Scientist: What surface does this 70-residue minibinder cover on its target, a disease resistance R13L4/SHOC-2-like LRR domain-containing protein from Pentapetalae?

Target: MTGSLSPSLCKLDKLTTLIVADWKDISGEIPACVTSLPDLRILELIGNKITGQIPENIGQLSKLTVLNLADNKICGSIPASIVNLGKLKHLELSNNQLTGEIPSDIGKLGMDLSHNHLCGPIPNGSPFDHLEASSFSNNDCLCGSPLRTC

Starting binder: MRIYFAFDPETEQFRFFLSPNPETLAEIIEEVEEYEGPISLDVEAIEKLDPETRKKALKRLNEAMEALGL

This is the structural model for those sequences.
Amino acid sequence: MTGSLSPSLCKLDKLTTLIVADWKDISGEIPACVTSLPDLRILELIGNKITGQIPENIGQLSKLTVLNLADNKICGSIPASIVNLGKLKHLELSNNQLTGEIPSDIGKLGMDLSHNHLCGPIPNGSPFDHLEASSFSNNDCLCGSPLRTC
Amino acid sequence: MRIYFAFDPETEQFRFFLSPNPETLAEIIEEVEEYEGPISLDVEAIEKLDPETRKKALKRLNEAMEALGL
Repeated sequence: MTGSLSPSLCKLDKLTTLIVADWKDISGEIPACVTSLPDLRILELIGNKITGQIPENIGQLSKLTVLNLADNKICGSIPASIVNLGKLKHLELSNNQLTGEIPSDIGKLGMDLSHNHLCGPIPNGSPFDHLEASSFSNNDCLCGSPLRTC
Repeated sequence: MRIYFAFDPETEQFRFFLSPNPETLAEIIEEVEEYEGPISLDVEAIEKLDPETRKKALKRLNEAMEALGL
């Protein structure tokens, strides 16, 4: 069975948790309109064939506590708006094709950005100074604590 | 395919979980319940609801299924 995330997903205005794990047959892109879901708290799409980019306005999900997009084919950069996710506790983006730099000013949260194509300096201070090197490993040219000096 | 669906009749909010692996699904549900609180309803209990609540819950389940191409 193959499937994709239809824009009709954005009609689910009472959805608080969407988890699609290890399906392996969900492909296509995350609909940009998902950022308008007013009650969404958990979005996990682990282990699928999702492509395209993280929606630019992902930061509009003001109630989001978990964003887990690990083990997909997501490309592009981490959107700057991610810093607006004031309730975010977990950001799991490992094993994708993400590029560019890590946005600064992300609040206190756990994260795993390993196994991508990220580059540039890891921001100084919290939360980055409390994370293990494994959260940033296997990227193209990340530098700065906890990795090697830039 | 394994589907887990939870519907809160007071808020009409709902959760939708999908995985082909029942062990993975069970682990995820346990973690979400620890983090987000207990499950109000599941798809296996939906038939035991009063008719109005069951109608609302089934509508949301069907909408979620359609949104995923199921």

Colleague: It covers the target's N-terminal edge. The binder's second strand pairs with the target's backbone from K14 to A21. Its first helix lies over target I19, R41 and I42, and its third helix reaches target S6 and L9. All structures and outcomes here are computed, so experiments could show something different.

Scientist: The first candidate changes the binder's Y to H at position 35. What happens?

Colleague: Predicted binding is about the same, so the starting design remains the baseline, our best so far. Y35, in the first helix, rests against target T65 and K89. Histidine makes no lasting contact, suggesting that patch contributes little.

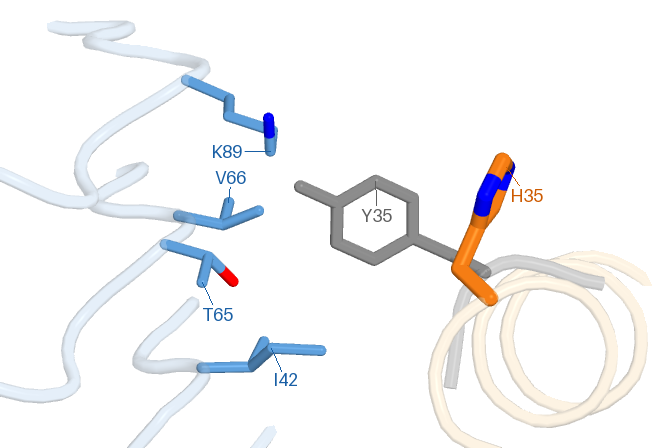
Y to H at position 35 near target T65 and K89, with the old side chain gray, the new one orange and target residues blue. In every panel, a dashed line is a polar contact in that particular model; the discussion ignores those that don't recur across predictions.

Scientist: And E to I at position 12?

Colleague: It scores far below the baseline and cannot be placed reliably on the target. E12, in the second strand, only grazes target K14. Losing a negative charge near that lysine might matter, but so faint a contact doesn't explain the drop.

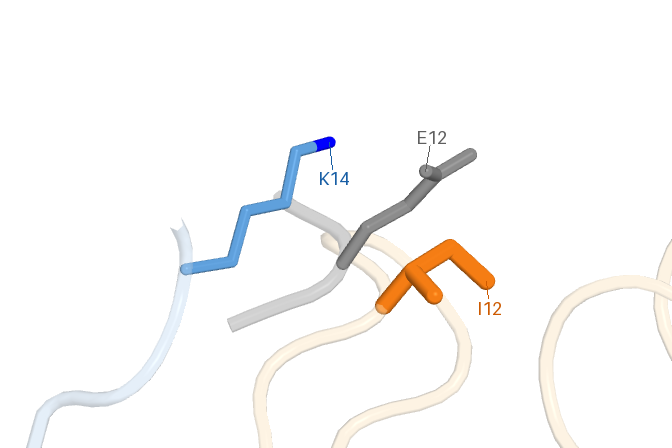
E to I at position 12, with target K14.

Scientist: What about I to K at position 39, L to P at 41 and R to K at 60?

Colleague: It ties with the baseline, which stays. Positions 39 and 41, in the second helix, stay clear of the target. In the third helix, R60 forms a salt bridge with target D13 and touches K14. Lysine merely brushes D13, so that bridge looks dispensable here.

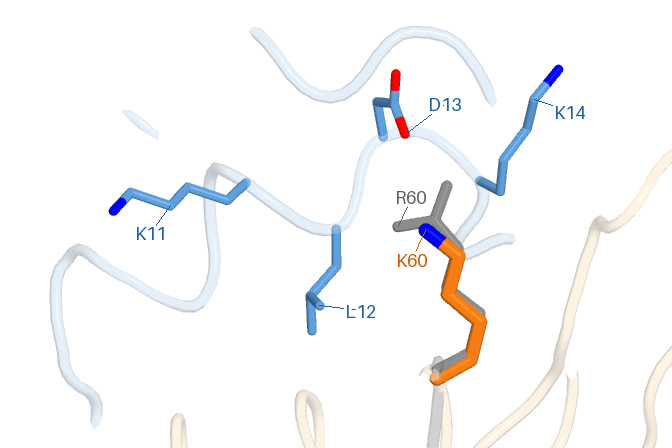
R to K at position 60, with target D13 and K14.

Scientist: Next come Q to S at position 13, R to S at 15 and L to M at 70.

Colleague: Again predicted binding hardly moves, and the mutations are left behind. In the second strand, S13 loses glutamine's hydrogen bond to target D39, while S15 gains one to target T16 and still touches T17. These may offset each other. The binder's last residue meets target M1 either way.

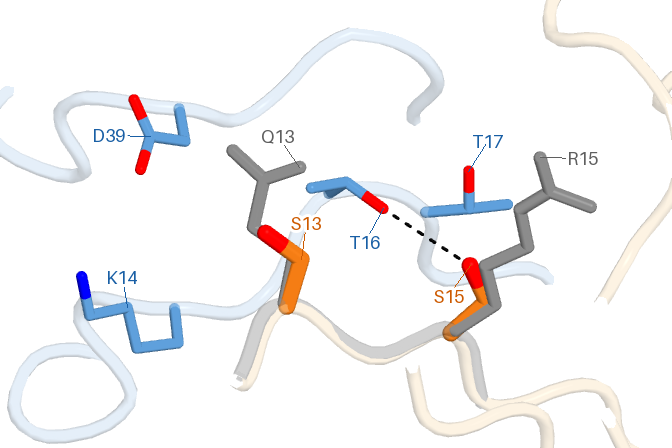
Q to S at position 13 and R to S at 15, with target T16, T17 and D39.

Scientist: How about F to L at position 17, Y to S at 35 and E to Q at 36?

Colleague: The candidate scores level with the baseline and isn't kept. On the second strand, leucine covers target T17 and I19 as phenylalanine does. S35 loses touch with the target. Its helix neighbor Q36 trades a salt bridge with target R41 for hydrogen bonds to target T16 and T17, perhaps an even exchange.

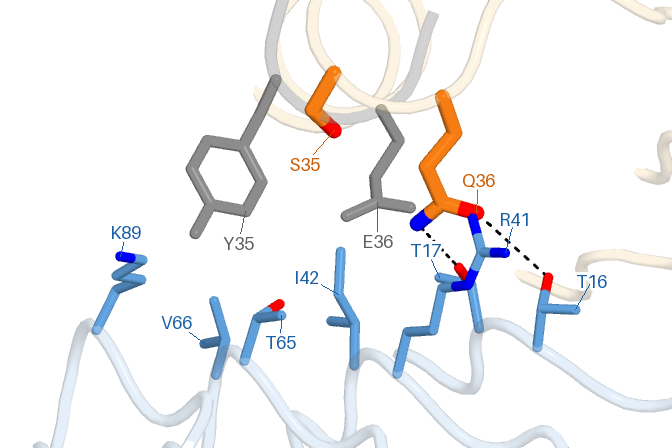
E to Q at position 36 and Y to S at 35, with target T16, T17, R41 and T65.

Scientist: Suppose we change F to M at position 14, F to Y at 16 and G to P at 69.

Colleague: Predicted binding is much weaker, and the binder's placement becomes uncertain. Both phenylalanines belong to the paired strand: F14 lies against target L12, K14 and L15, and F16 against target L18. A flexible methionine or an added hydroxyl may fit poorly there, though proline could also strain the binder's tail near target S4.

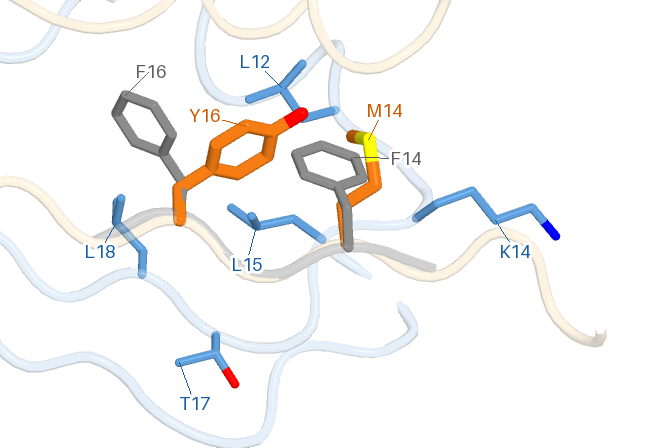
F to M at position 14 and F to Y at 16, with target L12, L15 and L18.

Scientist: What follows from M to Y at position 1, L to I at 18 and A to F at 64?

Colleague: This one scores below the baseline. Y1 still meets target W23, and I18 preserves the strand pairing. In the third helix, F64 reaches target L9, L12 and L18, but binder F16 loses target L18 and binder R60 loses its salt bridge. The large ring may displace existing contacts.

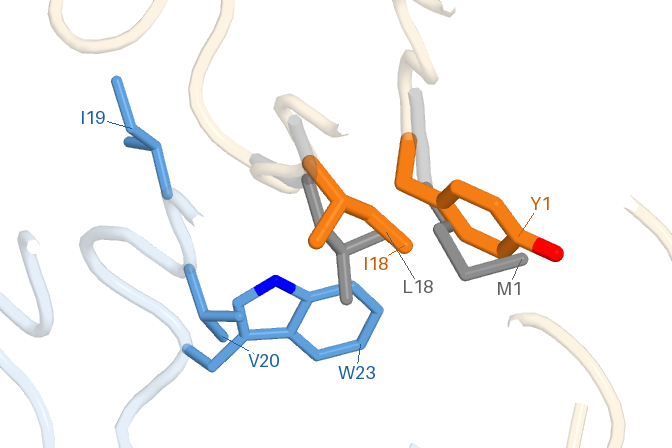
L to I at position 18 and M to Y at 1, with target I19, V20 and W23.

Scientist: And F to H at position 14, R to Y at 15 and E to K at 36?

Colleague: It falls far below the baseline, with no dependable docking. Histidine brings polarity to F14's place among target leucines, and lysine puts a positive charge where E36 pairs with target R41. Either could hurt, as could tyrosine beside target T17.

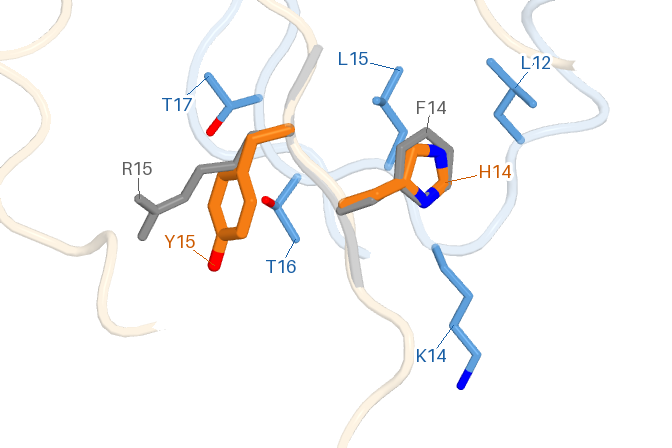
F to H at position 14 and R to Y at 15, with target L12, L15 and T17.

Scientist: What if F to H at position 14 comes with V to Y at 32 and A to Q at 67?

Colleague: Much weaker predicted binding results, again without a trustworthy placement. The recurring histidine is a suspect. However, V32 in the first helix sits against target I42, and A67 in the third against target L9, so larger residues might crowd either spot.

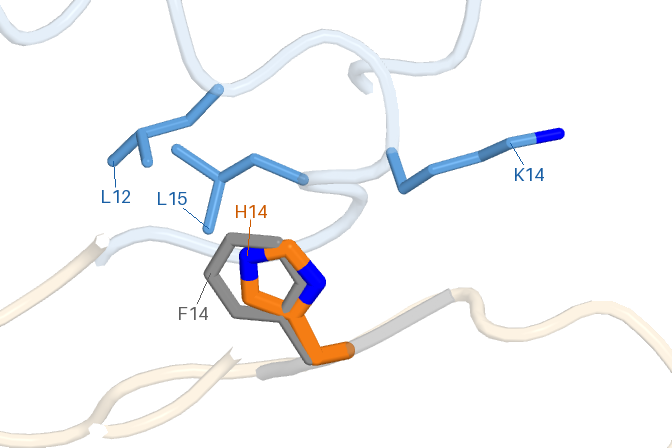
F to H at position 14, with target L12, K14 and L15.

Scientist: What does I to K at position 28 do?

Colleague: Predicted binding is much stronger, and this becomes the baseline. I28, in the first helix, leans on target I19. Lysine keeps that contact, presumably through its hydrocarbon stem, and adds a salt bridge with target E44. That pairing probably explains the gain.

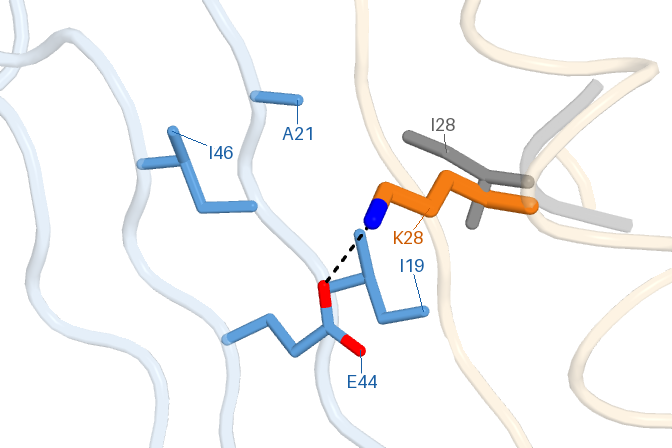
I to K at position 28, with target I19 and E44.

Scientist: From there, what about M to A at position 1, S to E at 19 and E to P at 36?

Colleague: The candidate scores below the new baseline. A1 keeps target W23 but loses target M1. On the second strand, E19 loses serine's hydrogen bond to the backbone of target A21. P36 gives up target R41 and I42, and proline may also disturb the helix.

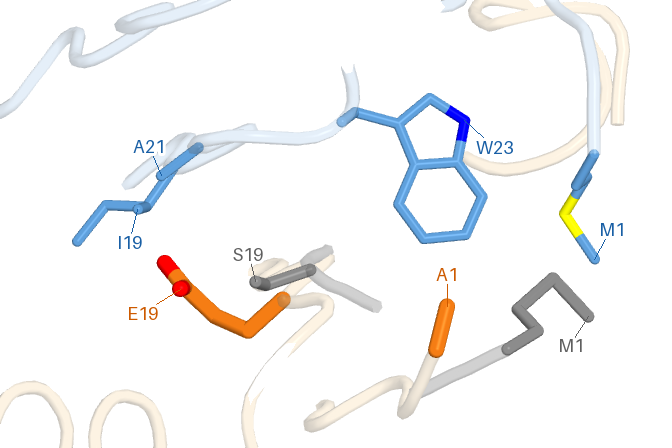
S to E at position 19 and M to A at 1, with target M1, A21 and W23.

Scientist: And F to K at position 17, P to D at 20 and R to K at 60?

Colleague: They give weaker predicted binding. K17 keeps only target I19, loop residue 20 lets go of target D22 and W23, and K60 makes no stable contact. Aspartate may be repelled by target D22. Binder K28 also loses its salt bridge as the first helix finds other partners, suggesting a shifted interface.

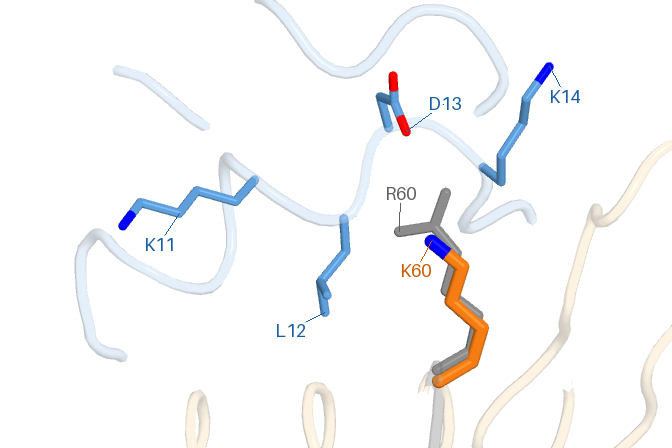
R to K at position 60, with target D13 and K14.

Scientist: How do M to I at position 1, A to N at 64 and L to F at 68 fare?

Colleague: Far below the baseline. I1 retains only target W23, and polar N64 skims target L12 and L15. F68 extends leucine's contact with target V20 to L5, L18 and W23, yet binder A67 loses its backbone bond to target S6. The added bulk may push the third helix out of place.

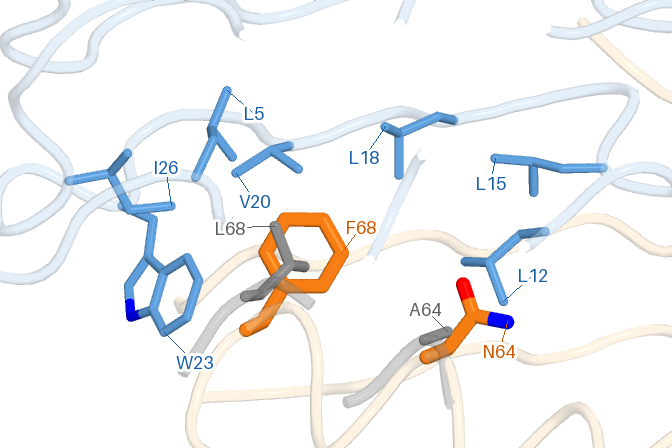
L to F at position 68 and A to N at 64, with target L5, L12, V20 and W23.

Scientist: Then F to L at position 14, P to K at 20 and K to Q at 28?

Colleague: Predicted binding is far weaker. L14 keeps the backbone pairing but no longer reaches target L12, and K20 holds target W23 without D22. Neutral Q28 cannot form the salt bridge with target E44, a likely part of the cost.

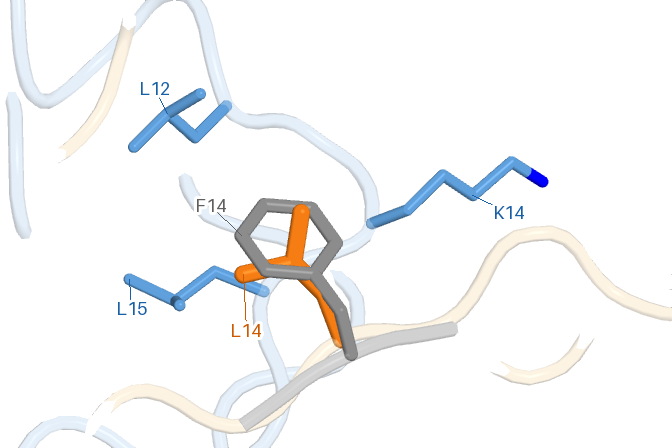
F to L at position 14, with target L12, K14 and L15.

Scientist: What about F to K at position 16 alone?

Colleague: It scores far below the baseline, and the predictions cannot settle where it sits. Lysine replaces the ring lying against target L18. Burying a charge there is probably costly enough to unsettle the strand pairing.

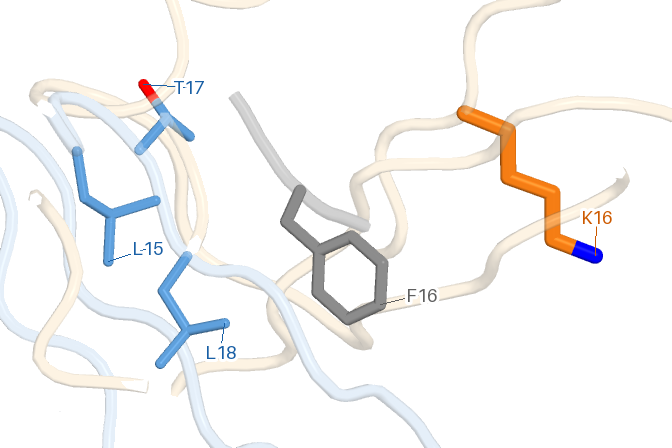
F to K at position 16, laid onto the earlier design's pose, with target L15, T17 and L18.

Scientist: And Y to I at position 35, V to F at 43 and A to V at 64?

Colleague: This scores above the baseline and replaces it. I35 brushes target T65, V66 and K89, where tyrosine by now only grazes H90. Loop residue F43 lightly touches target T16. V64 settles against target L12, which alanine scarcely reaches, and binder E63 joins it. Modest hydrophobic filling may help, though no mutation is isolated.

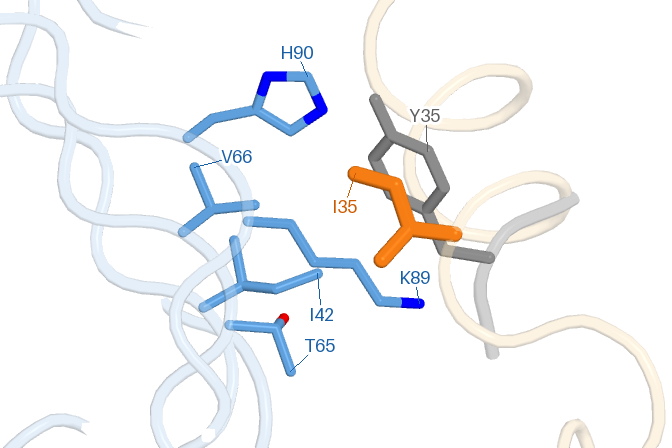
Y to I at position 35, with target T65, V66, K89 and H90.

Scientist: What comes of R to Y at position 2, A to E at 6 and Q to R at 13?

Colleague: Predicted binding is stronger, so all three are kept. Positions 2 and 6, in the first strand, make no lasting target contact. R13 turns glutamine's hydrogen bond with target D39 into a salt bridge and also touches target K14. That plausibly helps, despite nearby target K63 and binder F14 losing target L12, but the other mutations may contribute.

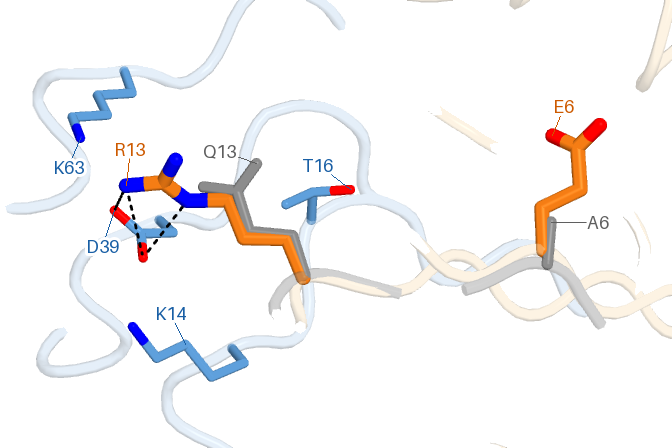
Q to R at position 13 and A to E at 6, with target K14, T16, D39 and K63.

Scientist: Which design is best overall?

Colleague: That last candidate, which scores far above the start with a confidently modelled interface. It carries Y2, E6, R13, K28, I35, F43 and V64.

Final binder: MYIYFEFDPETERFRFFLSPNPETLAEKIEEVEEIEGPISLDFEAIEKLDPETRKKALKRLNEVMEALGL

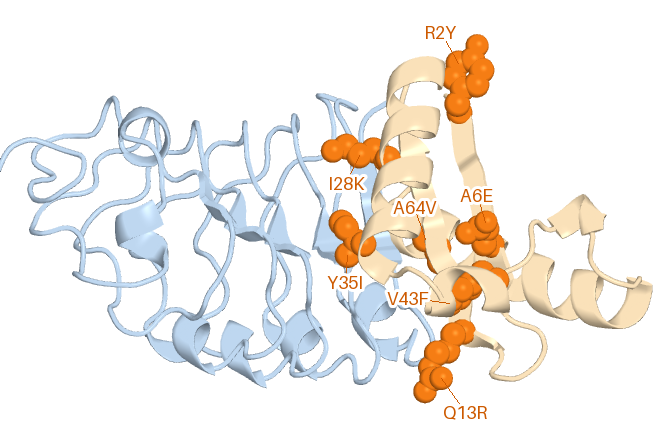
The final complex, with the target pale blue, the binder pale orange and side chains that differ from the start as orange spheres.

Scientist: So what does this target want from a binder?

Colleague: The predictions favor a strand paired along the target's edge, with binder F14, F16 and L18 covering target L15, L18 and V20. Position 17 suits a hydrophobic residue, while S19 and P20 hold the stretch from target A21 to W23.

Around that core, they favor lysine at binder position 28 facing target E44 and, less certainly, arginine at 13 facing target D39 and valine at 64 against target L12. Binder position 36 appears to accept glutamate or glutamine near target R41.

They argue against isoleucine at binder position 12 and lysine at 16. On evidence from combined mutations, they also disfavor replacing F14 or crowding the third helix with aromatic rings at 64 or 68.